Scientist: The surface to cover is one helix and its neighbouring loops on an HTH marR-type domain-containing protein.

The target is: MPAQLSPTEALGLWHRVSTAQVIDDQPDLTLRQTAILLQIYLVPPPHTVRGLAAMLGVTKPVITRALDSLGALGLVDRVRDERDRRNVVIKRTVAGALYLEKFGDLIIDQARKI

The starting minibinder, our first template, is: MSLEERIEELARELRDRYFAFQPEVMEEAADLARKVGGLKSLRKYVALAEGAGSDHEARKRILELAVELQKEADQ

Predicted starting complex, target first:
């Protein structure tokens, strides 16, 4: 279905998605955490702190803090790169994949109502 | 065909070409079913996948099982 939204319809969709996220019992992620999570799951690996910082235009400490939060929620895992033990690689988890499948469902459900 | 072969075939069939490829997550889910739950969980894995009406729904059901099994393993 081609999606051509007026500005009002676009804001309405985001309002519905945002409100549904508040009502949902899923973890309440910041915008930054959501963007980093989606980058990790939608873009092919490997994912590193340096790579995420470069791709998202933010500093490494910003990435590290977001990964700390996402990791505490079980949505990502950090492991040392076997090729360079100083390098940390970000891994996907089953919980993170499930979170995003549900988030995708939520978006689809709200888009059908507009 | 063995249960393991059926699981591997289903994992291959459930891959999603449109969004980022996630074979490692689906493989981890199958591994959890095998290691933590044994034959009963493997049968549930297959049943949940085969009962779904879409690849998206099948993936979601399998991931829900895997999260449940991870909680059991962590206890």
């Amino acid at each position: 279905m081609p999606a051509q939204l007026s500005p009002t319809e676009a804001l309405g969709l985001w309002h519905r998605v945002s409100t549904a996220q508040v009502i949902d019992d899923q973890p309440d992620l910041t915008l930054r955490q959501t963007a980093i999570l989606l980058q990790i799951y939608l873009v092919p690996p490997p994912h590193t702190v340096r790579g995420l910082a470069a791709m998202l235009g933010v500093t490494k400490p910003v990435i590290t803090r977001a990964l700390d939060s996402l990791g505490a929620l079980g949505l990502v895992d950090r492991v040392r790169d076997e090729r360079d033990r100083r390098n940390v690689v970000i891994k996907r988890t089953v919980a993170g994949a499930l979170y995003l499948e549900k988030f995708g469902d939520l978006i689809i459900d709200q888009a059908r109502k507009i | 065909m063995s249960l393991e072969e059926r699981i591997e075939e289903l994992a291959r069939e459930l891959r999603d070409r449109y969004f980022a490829f996630q074979p490692e997550v689906m493989e981890e889910a199958a591994d959890l079913a095998r290691k933590v739950g044994g034959l009963k969980s493997l049968r549930k894995y297959v049943a949940l996948a085969e009962g779904a009406g879409s690849d998206h729904e099948a993936r979601k059901r399998i991931l829900e099982l895997a999260v449940e099994l991870q909680k059991e393993a962590d206890q």

How do they meet?

Colleague: The binder's second and fourth helices cover a nonpolar patch around target V94 and L98, flanked by the target's charged R92, E101 and D105. All structures and binding effects here are computed, not measured, and may be mistaken.

Scientist: What does R59→P/E64→K do in the binder's fourth helix?

Colleague: Predicted affinity falls. R59 forms a salt bridge with target E101, and E64 rests against target L98. The variant has no reliable placement. Proline removes the charge and may distort the helix, though the two substitutions aren't separated.

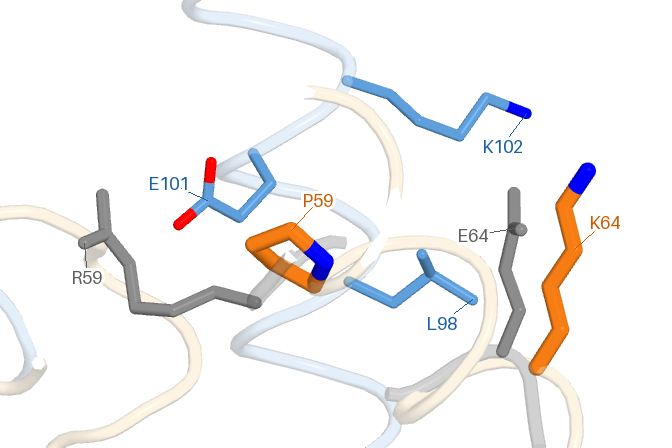
R59→P/E64→K near target L98, E101 and K102, with old side chains gray, new ones orange and target residues blue. Throughout, dashed lines are the polar contacts of just the one model drawn; the discussion ignores those that don't recur across predictions.

Scientist: And H56→Y, in the same helix?

Colleague: Predicted affinity is lower. H56 hydrogen-bonds to target E101 and D105, and with tyrosine the docking becomes uncertain. The larger ring probably can't reproduce that geometry.

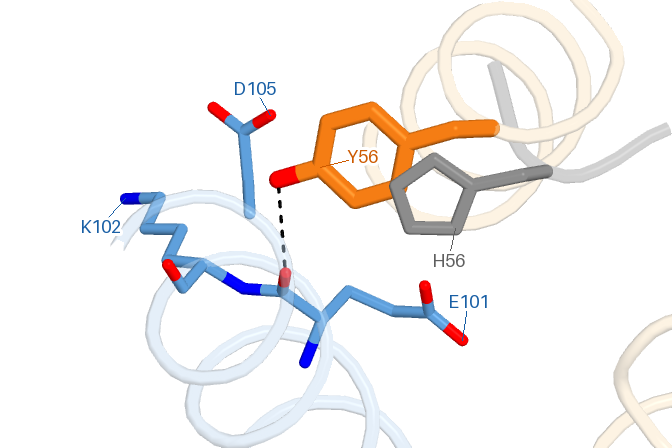
H56→Y beside target E101, K102 and D105.

Scientist: What about L63→F?

Colleague: Predicted affinity decreases. L63 nestles against target V94, A97 and L98, while phenylalanine yields no dependable arrangement. Both are nonpolar, so shape seems to matter here.

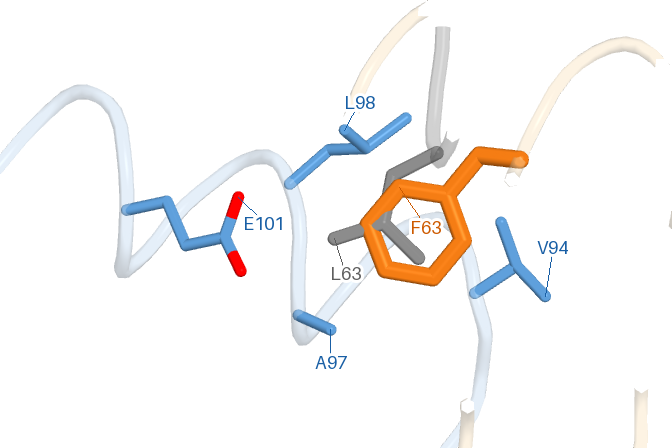
L63→F with target V94, A97 and L98.

Scientist: How does Q22→N/E24→Y/H56→R fare?

Colleague: Predicted affinity falls. Loop residue Q22 only grazes the target, but E24 pairs with target R92, and H56 has its hydrogen bonds. Tyrosine gives up the negative charge, though with the new contacts unresolved, any of the three could be responsible.

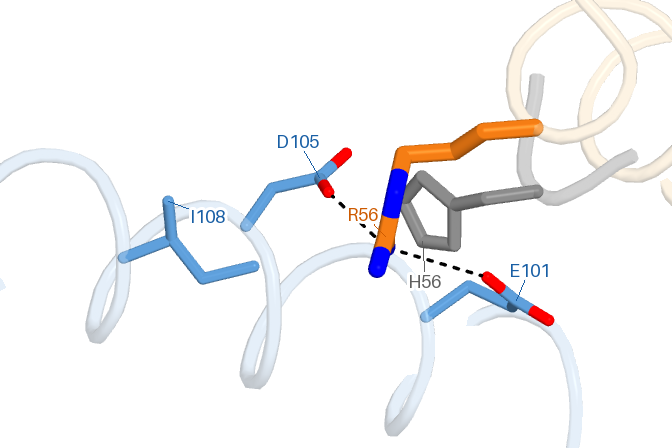
H56→R near target E101, D105 and I108.

Scientist: And F19→L/H56→K/K60→Y?

Colleague: This round's predicted affinity is lower. F19, in the loop, makes no lasting contact, whereas H56 and K60 both engage target D105. The variant's position is unclear; disturbing those two polar partners is a plausible cause.

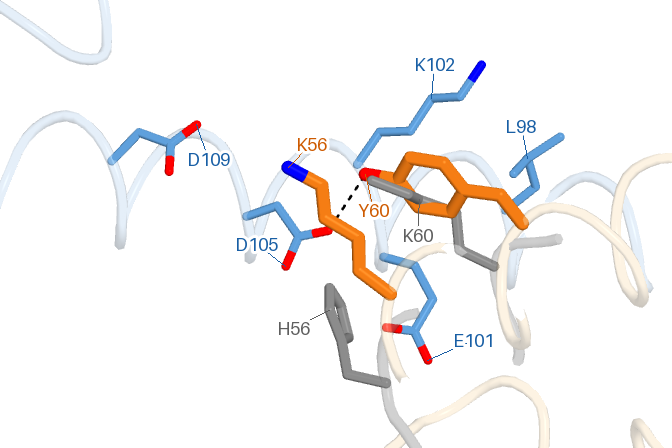
H56→K/K60→Y with target E101, K102 and D105.

Scientist: What happens with E64→W?

Colleague: Predicted affinity decreases. Glutamate lies against target L98, and no trustworthy complex emerges with tryptophan. Its bulky ring may fit poorly at the patch's edge.

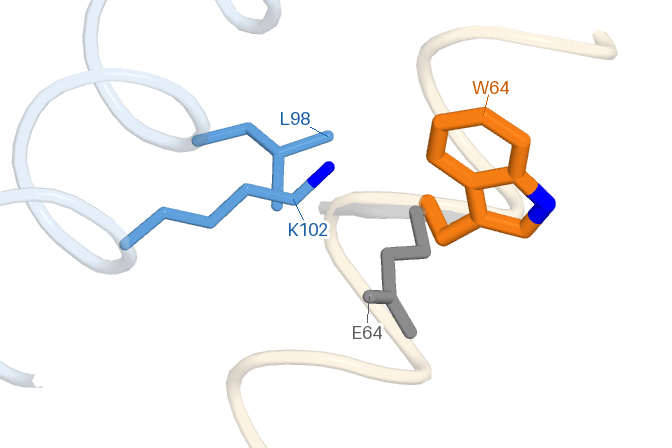
E64→W beside target L98 and K102.

Scientist: And A29→R, in the second helix?

Colleague: Predicted affinity is lower. A29 just brushes target V94, and the arginine variant has no clear docking. A long, charged side chain probably suits that nonpolar neighbourhood badly.

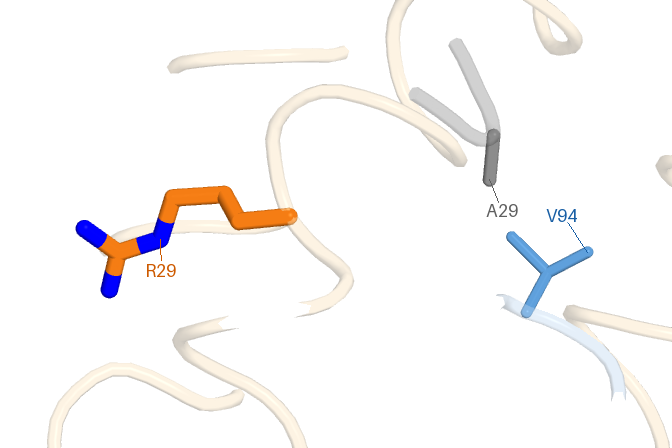
A29→R, laid onto the earlier design's pose, near target V94.

Scientist: What comes of A20→K/F21→K/R59→K?

Colleague: Predicted affinity rises sharply, and this becomes the template. In the loop, K20 loses alanine's faint contact with target Y41, and K21 only skims target R92, where F21 makes a backbone hydrogen bond. K59 keeps the salt bridge to target E101 and also packs against it.

Elsewhere, Q22 gains a hydrogen bond to the backbone of target Y41, while E28 gains one to the backbone of target V94 and leans on target T93. The binder may be seated better overall, but no single substitution can take the credit.

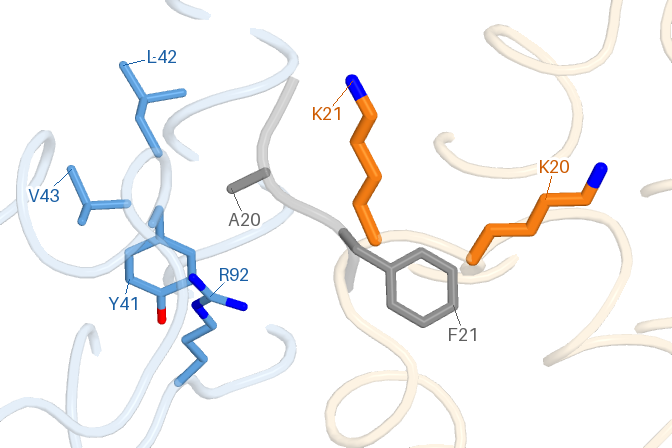
A20→K/F21→K with target Y41, L42, V43 and R92.

Scientist: On that template, what does E24→D/E28→N/K59→D do?

Colleague: Predicted affinity falls steeply. In the template, E24 pairs with target R92, E28 lies on target T93 and V94, and K59 pairs with target E101. The new contacts can't be assigned, but D59 would set an acid against an acid, a likely contributor.

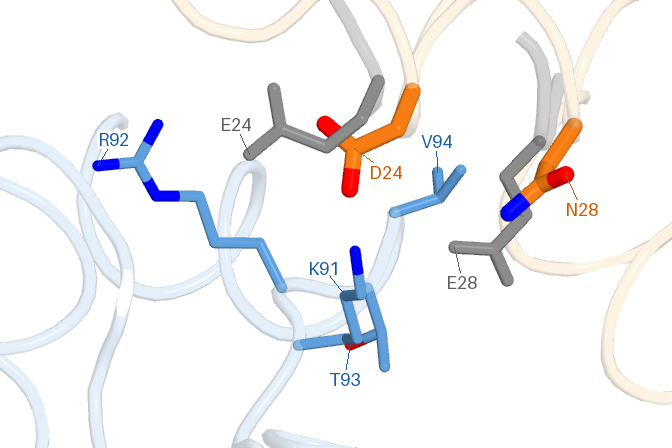
E24→D/E28→N near target R92, T93 and V94.

Scientist: And E24→S/H56→R?

Colleague: Predicted affinity is much lower. Serine can't keep the salt bridge to target R92, and arginine replaces the histidine bonded to target E101 and D105. Altering both polar flanks together may explain why no convincing placement remains.

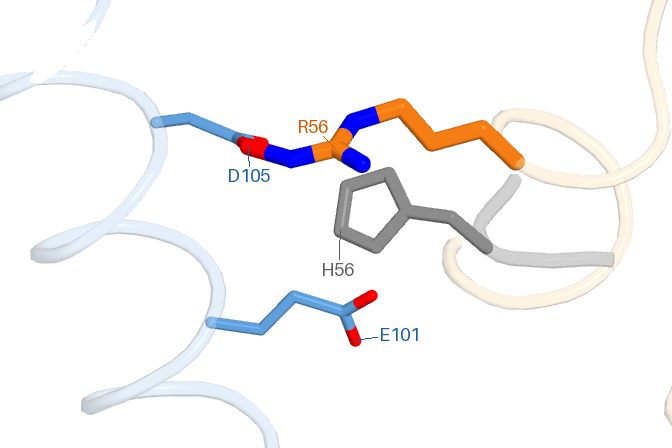
H56→R beside target E101 and D105.

Scientist: How about E24→D/E64→K?

Colleague: Predicted affinity increases, and both substitutions join the template. D24 preserves the salt bridge to target R92, and K64 still rests on target L98, while E28 loses its hydrogen bond to target V94's backbone. These contacts don't explain the gain. Each substitution also appears in an earlier losing combination, so a group's result needn't apply to every member.

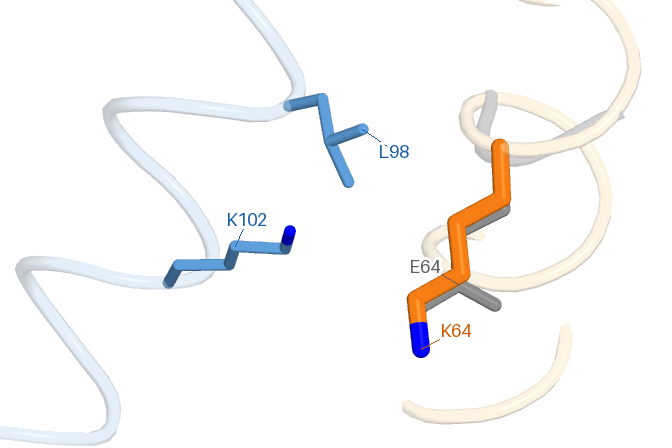
E64→K near target L98 and K102.

Scientist: What does K21→D do in the loop?

Colleague: Predicted affinity is higher, making this the template. K21 has no persistent target contact, and D21 sits near the like-charged target E101. That would ordinarily be unfavorable, so the contacts leave this result unexplained.

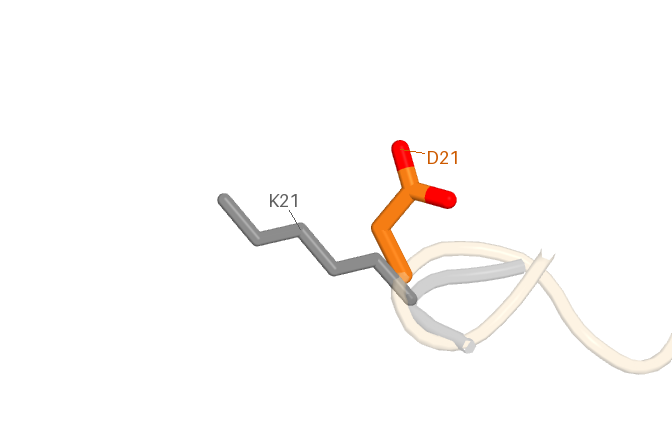
K21→D, with no target residue close enough to draw.

Scientist: And D24→Q/L63→V?

Colleague: Predicted affinity decreases greatly. D24 packs against target R92 and pairs with its charge, while L63 covers the nonpolar patch. The variant's docking is uncertain, but glutamine lacks the charge and valine has less reach, so either could matter.

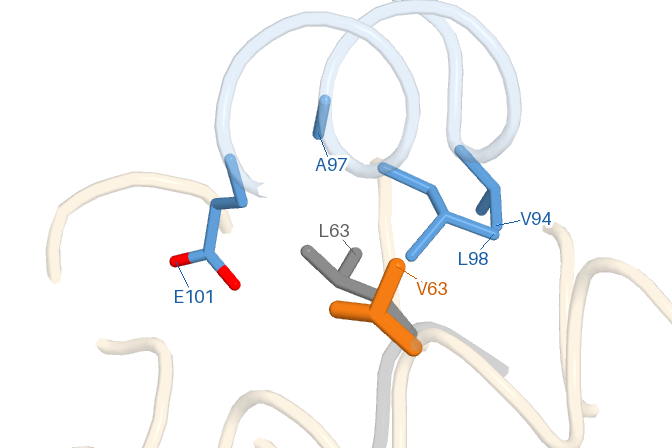
L63→V with target V94, A97 and L98.

Scientist: What about K59→I alone?

Colleague: Predicted affinity is far lower. Lysine lies along target E101 and forms a salt bridge with it; isoleucine gives no reliable complex. This isolated change suggests that the position needs a flexible, positive side chain.

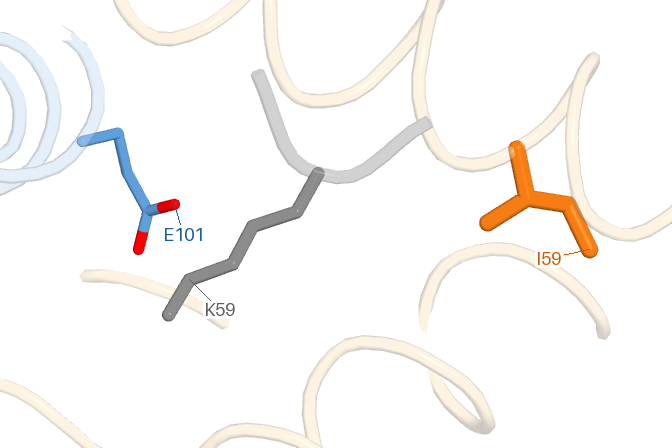
K59→I, laid onto the earlier design's pose, beside target E101.

Scientist: How does D21→E/H56→R/V67→A turn out?

Colleague: Predicted affinity falls markedly. Position 21 goes from lying near target E101 to grazing target R92. R56 trades histidine's contacts for salt bridges to target E101 and D105, plus a hydrogen bond to the former's backbone. V67 packs against target V94 and A95, but A67 scarcely reaches the patch, and binder L32 loses its contact with target V94. The lost packing may outweigh the new salt bridges.

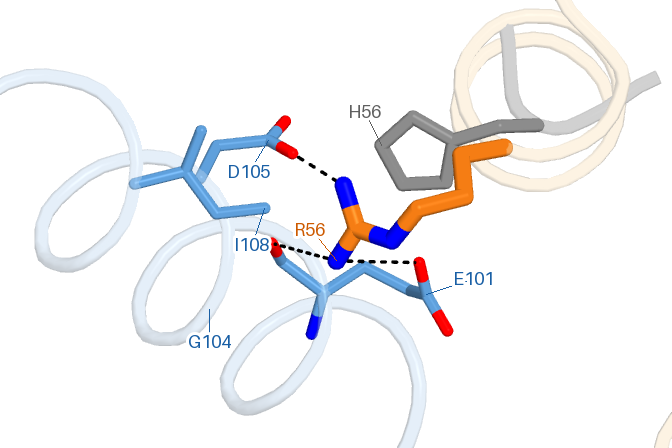
H56→R with target E101, G104, D105 and I108.

Scientist: And K60→T/L63→P/V67→A, all in the fourth helix?

Colleague: There is a large decrease in predicted affinity. K60 pairs with target D105, while L63 and V67 cover the patch around target V94. No clear arrangement emerges, plausibly because the round removes a charge, trims the packing and puts proline inside a helix.

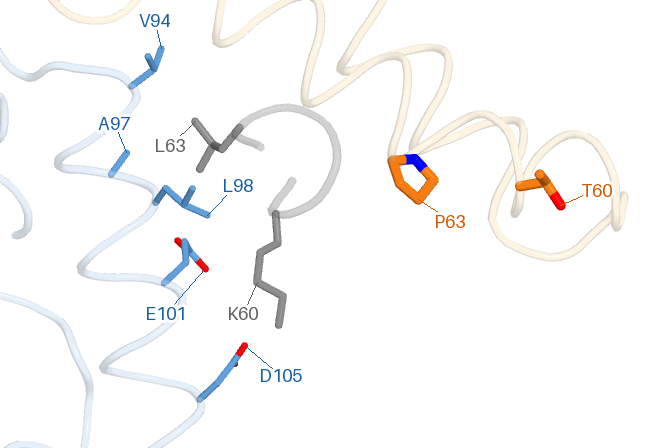
K60→T/L63→P, laid onto the earlier design's pose, near target V94, L98 and D105.

Scientist: What does D24→M/E28→Q/A29→D do to the second helix?

Colleague: Predicted affinity is much lower. D24 pairs with target R92, E28 rests on target V94, and A29 lightly touches that valine. The replacements' contacts are unresolved; losing the salt bridge and adding an acid beside a nonpolar residue could both hurt.

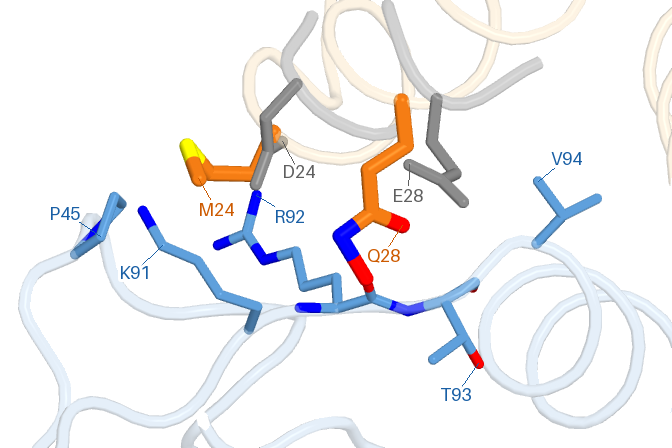
D24→M/E28→Q near target R92, T93 and V94.

Scientist: Which design ranks highest overall?

Colleague: The template carrying A20→K/F21→D/E24→D/R59→K/E64→K relative to the start. Its predicted affinity is far higher, and its interface is modelled with confidence.

Its sequence is: MSLEERIEELARELRDRYFKDQPDVMEEAADLARKVGGLKSLRKYVALAEGAGSDHEAKKRILKLAVELQKEADQ

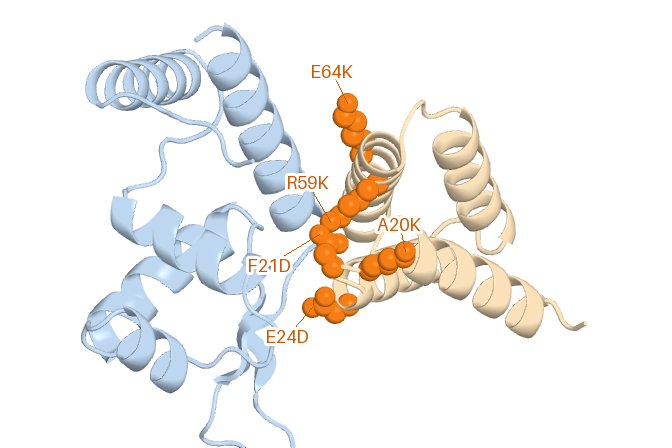
The final complex, with the target pale blue, the binder pale orange and side chains that differ from the start as orange spheres.

Scientist: So what does this target want from a binder?

Colleague: The predictions favor a nonpolar centre with complementary polar flanks. Binder V25, L32, L63, A66 and V67 cover the patch around target V94 with small to medium aliphatic side chains, leucine being the best tried at 63. On one flank, an acid at binder position 24 meets target R92, and Q22 bonds to target Y41's backbone. On the other, binder H56, K59 and K60 offer hydrogen bonds and positive charge to target E101 and D105. Aspartate is favored over lysine at binder position 21, for unclear reasons.

In the binder, single substitutions argue against tyrosine at 56, isoleucine at 59, phenylalanine at 63, tryptophan at 64 and arginine at 29. With less certainty, the combined rounds disfavor proline in the fourth helix, a neutral residue at 24, arginine or lysine at 56, and smaller side chains at 63 or 67.